# Fitting a helical minibinder to FlgN

The starting design is a three-helix minibinder of 91 residues, set against a helical surface of the FlgN protein from Opitutae.

Target sequence, possibly one domain of the protein: METPVQTAQRLLTALEELVGQETLLVRTMDFVEAVAVRERAAPLVEKLCALAAVPAVASLRPRVDLLLERSGQNHHFLDAQLARLQGELARVNEARGRLRRVAPAYGQPAPVTQSRLNTAA

Starting binder sequence: MSLEEQIEEYREEREELREMLEELAEAAEEADDDDEEDLRGIFIRAEALLKVAQKSSEDGLRIYIALANAADDEEEREEILEEAKELFAGA

The binder's second helix runs along the interface, with L49 and V52 against a nonpolar patch around target F31 and L78. Its first helix lies on target L82 and L89, while binder Y10 and R14 make polar links to target D79. Its third helix brings F88 against target L68 and H75.

All structures here are computed, so every effect on binding is a prediction and not a measurement. Each variant is built on the best design so far, the incumbent, and compared with it.

## 1. E23K + A53L

Binder E23 grazes target N93, and binder A53 rests on target L78. Together the edits leave predicted binding about the same, and neither is kept. K23 finds no steady partner, while L53 spreads across target H75, L78, D79 and L82. There is evidently room for leucine, but its gains may be offset as binder M20 leaves target L89 and binder L49 leaves target L85.

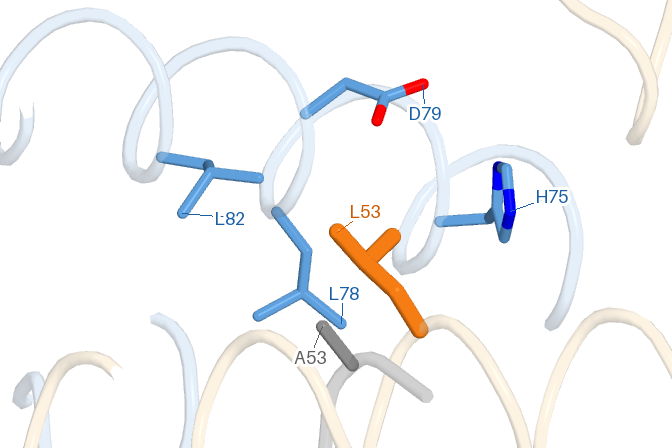
A53L beside target H75, L78, D79 and L82, with the old side chain gray, the new one orange and target residues blue. These views use one predicted model apiece and draw its polar contacts as dashes; the text counts only contacts that most of the models share.

## 2. L24N

Binder L24, in the first helix, lies against target L89. Asparagine is predicted to make little difference to binding, so the incumbent stays. N24 still touches L89 and adds a hydrogen bond to target N93. A polar group probably earns little here, since water could satisfy it just as well.

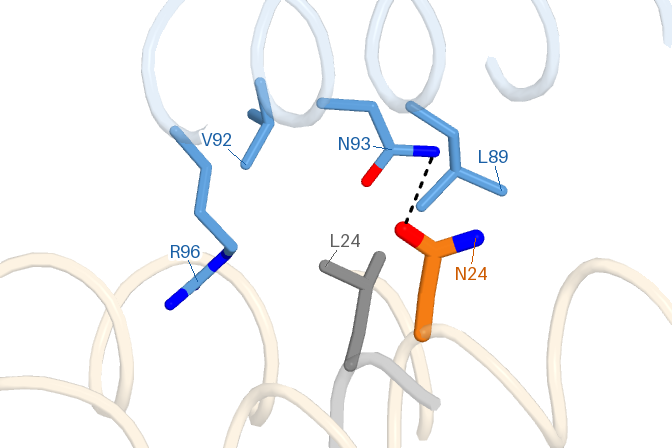
L24N with target L89, V92, N93 and R96.

## 3. I42L + S57A + D59F

In the second helix, binder I42 sits on target L89 and binder S57 skims target H75. Binder D59 forms a salt bridge with target R38 and touches target V45. The set is predicted to strengthen binding and becomes the incumbent.

L42 reaches target E88 as well as L89, and A57 remains peripheral. F59 gives up the salt bridge to nestle among target L15, R38, A41, V45 and S71. Meanwhile binder S56 gains a hydrogen bond to R38, and binder R62 pairs with target E46. Burying a ring on this largely nonpolar surface is a plausible source of the gain, though no edit is tested alone.

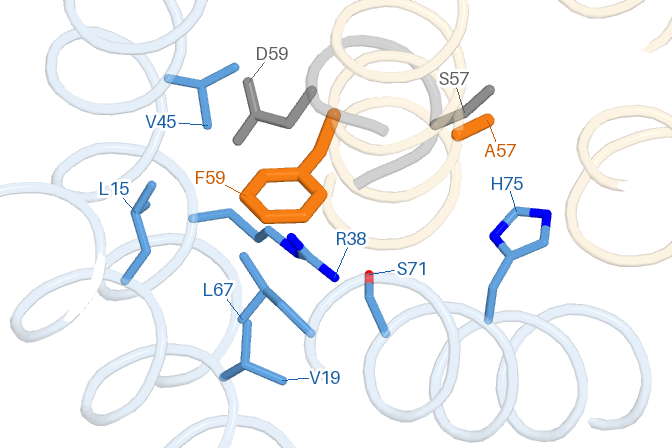
D59F and S57A with target L15, V19, R38, V45, L67, S71 and H75.

## 4. E16M + L49Y

Binder E16 hardly meets target Q86, whereas binder L49 is surrounded by target F31, L78, Q81, L82 and L85. The pair is predicted to weaken binding sharply and is dropped. M16 has no steady contact. Y49 keeps the leucine's neighbors, but binder Y10 loses its hydrogen bond to target D79, and binder R14 and A53 slip off target L82. The larger ring may prop the helices apart.

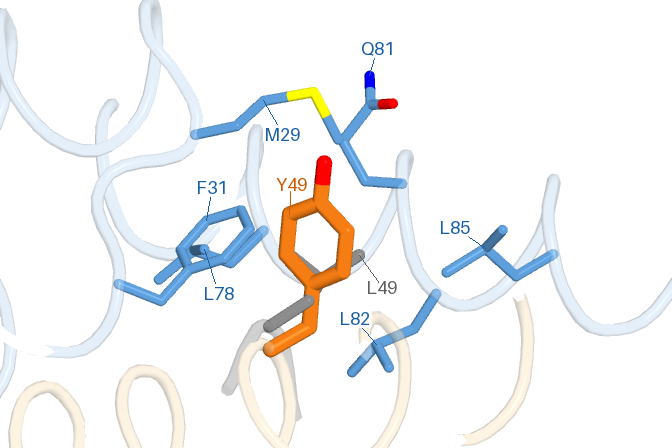
L49Y with target M29, F31, L78, Q81, L82 and L85.

## 5. A48G

The methyl group of binder A48 lies on target F31 and V32. Removing it is predicted to weaken binding, so alanine stays. G48 only brushes target F31 and V35, and the first helix loses its hydrogen bonds to target D79 and N93. Glycine leaves a nonpolar patch uncovered and also favors helices less than alanine, and either effect could contribute.

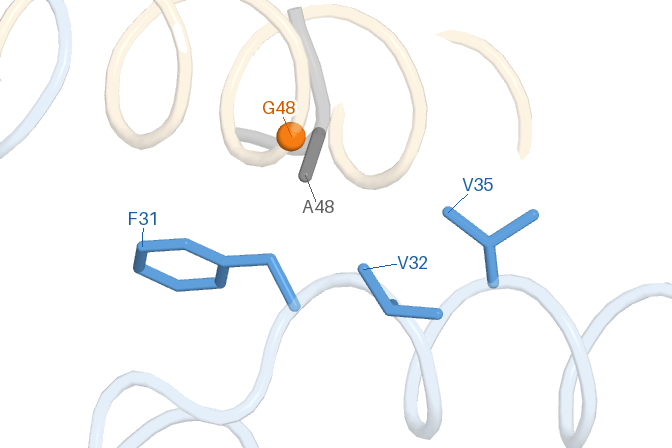
A48G with target F31, V32 and V35.

## 6. A48S

This edit adds a hydroxyl to the same binder alanine, against target F31 and V32. Predicted binding is essentially unchanged, and the edit is not adopted. S48 preserves both contacts. Taken with the glycine result, this suggests that having a side-chain carbon here matters more than being strictly nonpolar.

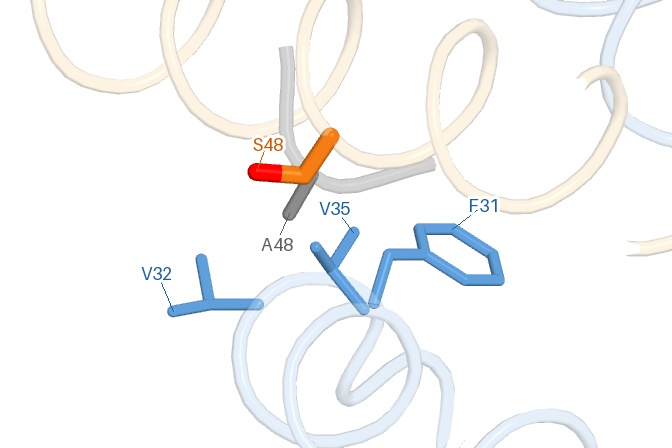
A48S with target F31, V32 and V35.

## 7. L49Y

Binder L49, enclosed by target F31, L78, Q81, L82 and L85, now changes on its own. Tyrosine is predicted to weaken binding greatly and is rejected. Y49 no longer reaches L78 or Q81, and the first helix loses its hydrogen bonds to target D79 and N93. This edit is therefore enough to account for a loss like that of variant 4. The site seems to suit a compact aliphatic group better than a long, rigid ring with a polar tip.

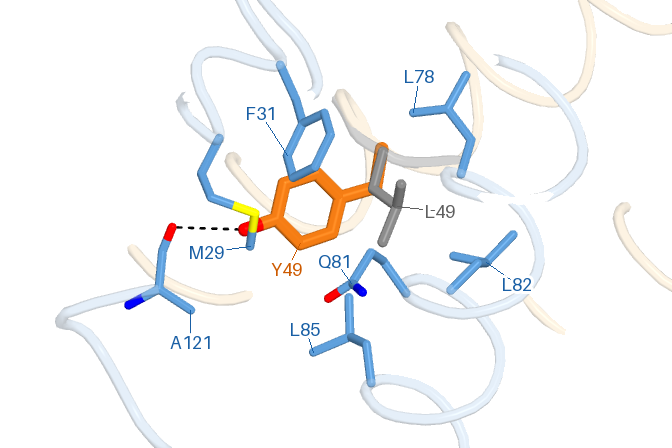
L49Y with target M29, F31, L78, Q81, L82, L85 and A121.

## 8. L24W + S56H + F88S

Binder L24 touches target L89, and binder S56 hydrogen-bonds to target R38 and H75. Binder F88 covers target L68, S71, G72 and H75. A large weakening of binding is predicted, and the incumbent stands. The modeled complex is too uncertain for new contacts to be read. Crowding at binder positions 24 or 56 and loss of the ring at 88 are all possible causes.

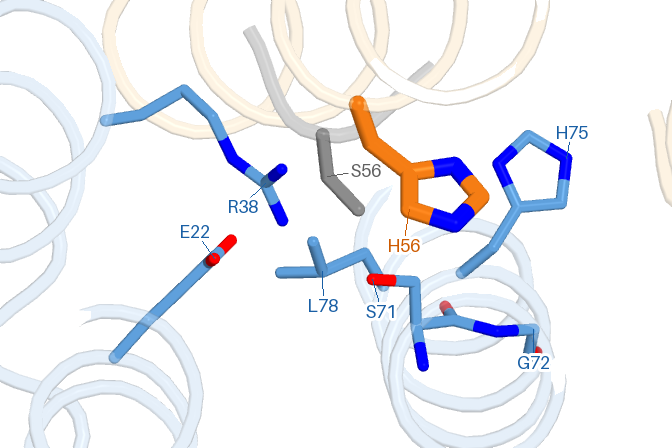
S56H with target E22, R38, S71, G72, H75 and L78.

## 9. S56Y + A57V

Binder S56 links target R38 and H75, and its neighbor A57 just reaches H75. Enlarging both is predicted to weaken binding, so neither edit survives. V57 stays marginal, while Y56 hydrogen-bonds to target E22, R38 and N74 and leans on target S71, H75 and L78. However, binder K51, F59 and F88 lose their contacts with target V35, L15 and S71, respectively. The tyrosine may win its partners by displacing its neighbors.

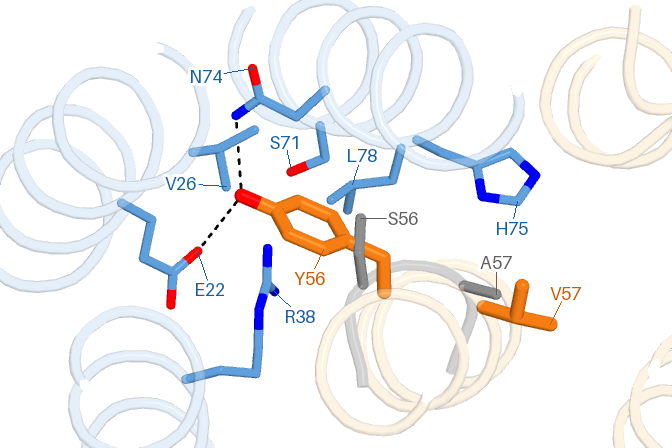
S56Y and A57V with target E22, V26, R38, S71, N74, H75 and L78.

## 10. E76D

Binder E76, in the third helix, forms a salt bridge with target R61. Shortening it has no clear effect on predicted binding, and glutamate is retained. D76 scarcely reaches the arginine. The bridge probably contributes little, as is common for charge pairs at the edge of an interface.

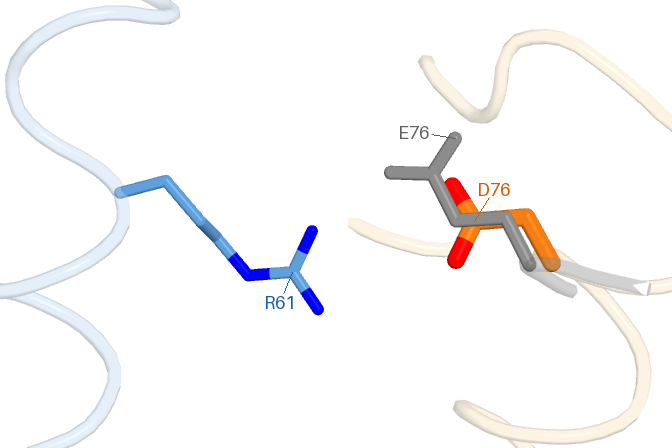
E76D with target R61.

## 11. E30R + L39E + L49A

Binder E30 pairs with target R96, binder L39 grazes target V92, and binder L49 fills the patch between target F31 and L82. The combination is predicted to weaken binding and is set aside. R30 has no steady partner, but E39 takes over the bridge to R96 and rests on V92. A49 retains only F31 and L82. With the charge pair replaced, an underfilled site at binder position 49 is the likelier cause, though it is not isolated.

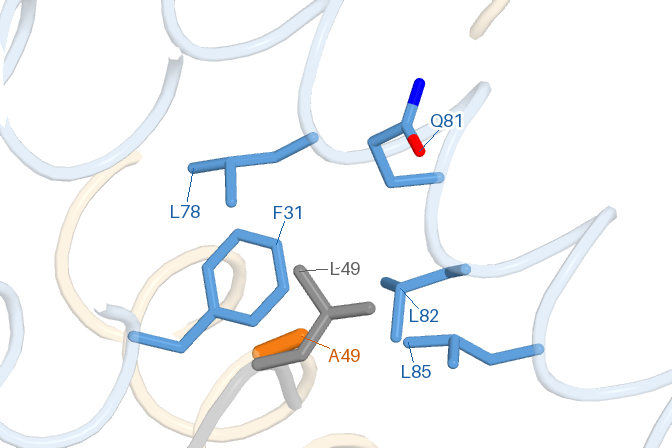
L49A with target F31, L78, Q81, L82 and L85.

## 12. A46G + E83R

Binder A46 rests on target L85, while binder E83, in the third helix, has no steady target contact. These edits are predicted to strengthen binding, and both pass into the new incumbent. G46 and R83 make only glancing contact with target L85 and D65, respectively. Elsewhere, binder L17 settles on target L82 and binder L67 on target V64. A positive charge near D65 may help, but the contacts do not clearly explain the gain.

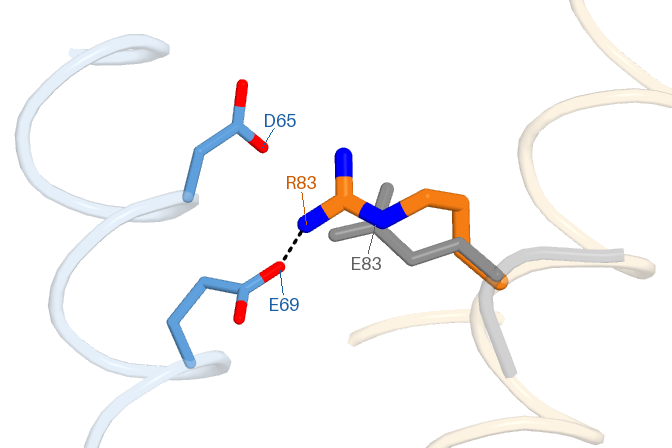
E83R with target D65 and E69.

## 13. R45Y + G46I + L49V

Binder R45 and G46 lie just within reach of target F31 and L85, respectively, and binder L49 touches both along with target Q81 and L82. Binding is predicted to weaken, and the incumbent is unchanged. Y45 covers F31 and L85, and I46 meets L85 and target L89. However, V49 loses Q81, and binder L42 comes away from target E88 and L89. The added bulk may lift this stretch of helix, while valine may be too short for its site.

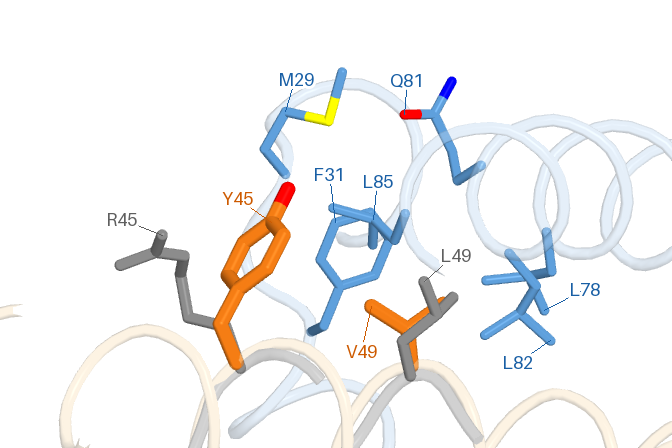
L49V and R45Y with target M29, F31, L78, Q81, L82 and L85.

## 14. Y10L + A27V + L42F

Binder Y10 lies on target H75 and hydrogen-bonds to target D79. Binder A27 touches target R96, and binder L42 touches target E88 and L89. This variant is predicted to weaken binding and goes no further. V27 keeps R96 and F42 adds target L85, but L10 has no steady contact, and the first helix loses its hold on target A90 and N93. Removing the tyrosine's anchoring hydroxyl is a reasonable suspect, although the other edits may share the cost.

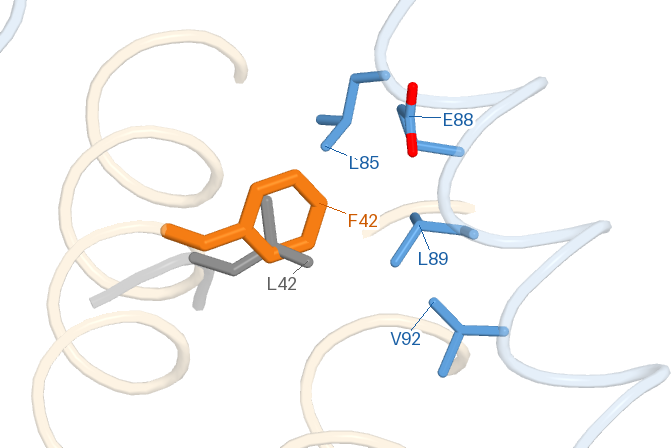
L42F with target L85, E88, L89 and V92.

## 15. G60H

Binder G60, in the second helix, makes only faint contact with target L68. Histidine is predicted to strengthen binding and is carried forward. H60 lies against target S71, G72 and H75, hydrogen-bonding to S71 and to the backbone of G72. The small target residues appear to leave a hollow with polar groups available, so an imidazole ring can both fill the space and bond to its lining.

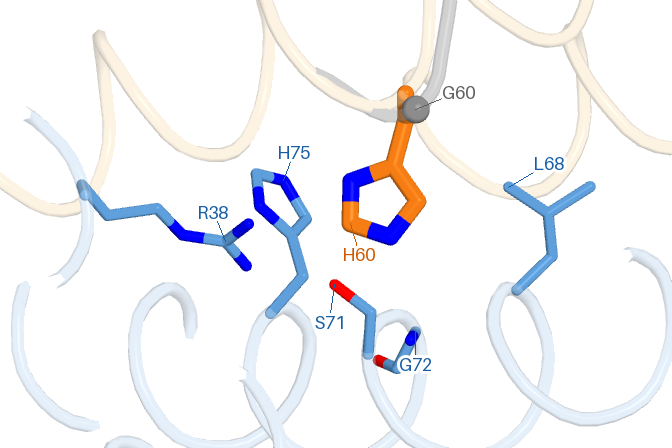
G60H with target R38, L68, S71, G72 and H75.

## 16. A57F

Binder A57 sits at the fringe of target H75. With phenylalanine, predicted binding holds roughly level, and alanine remains. F57 is as marginal a contact as serine, alanine and valine were. The position probably points away from the target, so extra size buys little.

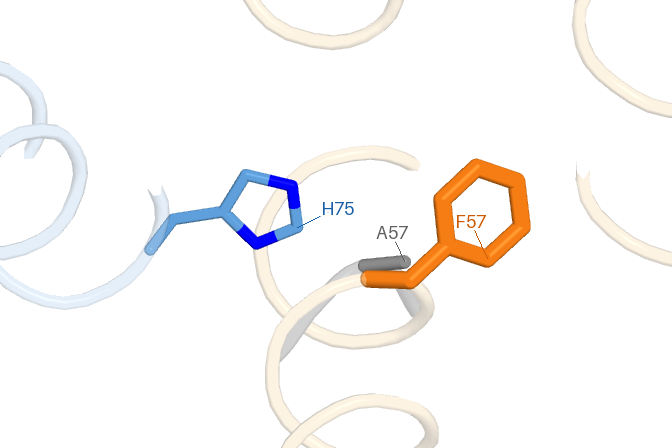
A57F with target H75.

## 17. K55L

Binder K55 stretches along target V35, R38 and E39. Leucine is predicted neither to strengthen nor to weaken binding appreciably, and it is not kept. L55 touches only R38, which suggests that the lysine's other contacts add little.

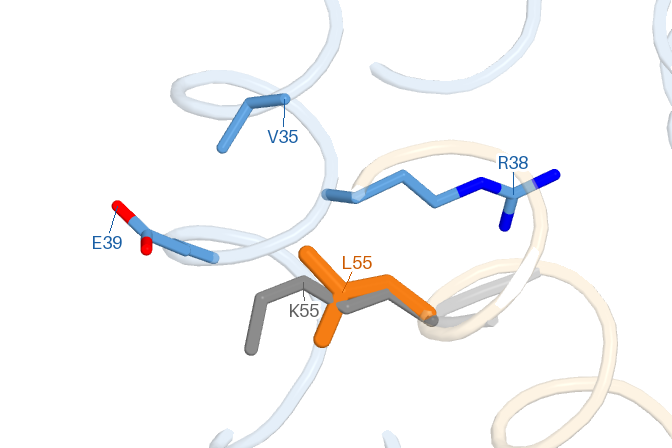
K55L with target V35, R38 and E39.

## What this target wants from a binder

The best design carries I42L + S57A + D59F + A46G + E83R + G60H and is predicted to bind much more strongly than the start, with a confidently modeled interface.

Final binder sequence: MSLEEQIEEYREEREELREMLEELAEAAEEADDDDEEDLRGLFIRGEALLKVAQKSAEFHLRIYIALANAADDEEEREEILERAKELFAGA

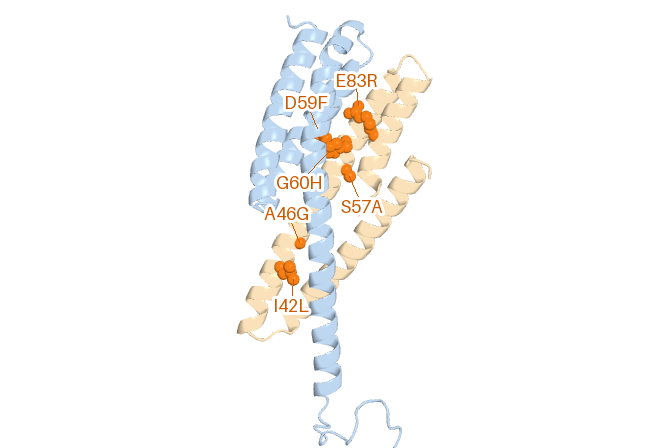
The final complex, with the target pale blue, the binder pale orange and side chains that differ from the start shown as orange spheres.

The predictions favor a second helix whose side chains match the space available. Binder position 49 is best served by leucine against target F31, L78, L82 and L85, and position 48 by a small side chain such as alanine or serine. Histidine at binder position 60, bonded to target S71 and G72, is the only individually demonstrated gain. With less certainty, the predictions favor binder F59 against target A41 and V45, a small S56 between target R38 and H75, and the pairing of G46 with R83, which forms a salt bridge to target D65 in the final model.

On the first helix, they favor nonpolar cover for target L82 and L89 and keeping binder Y10, whose hydrogen bond to target D79 disappears in several variants predicted to bind more weakly. Binder positions 24, 55, 57 and 76 each tolerate at least one substitution.

The clearest things to avoid are tyrosine at binder position 49 and glycine at 48. Shorter side chains at 49 and rings at 56 are also suspect, though tested only alongside other edits. On this surface, added contacts often bring no predicted gain when neighboring residues lose theirs.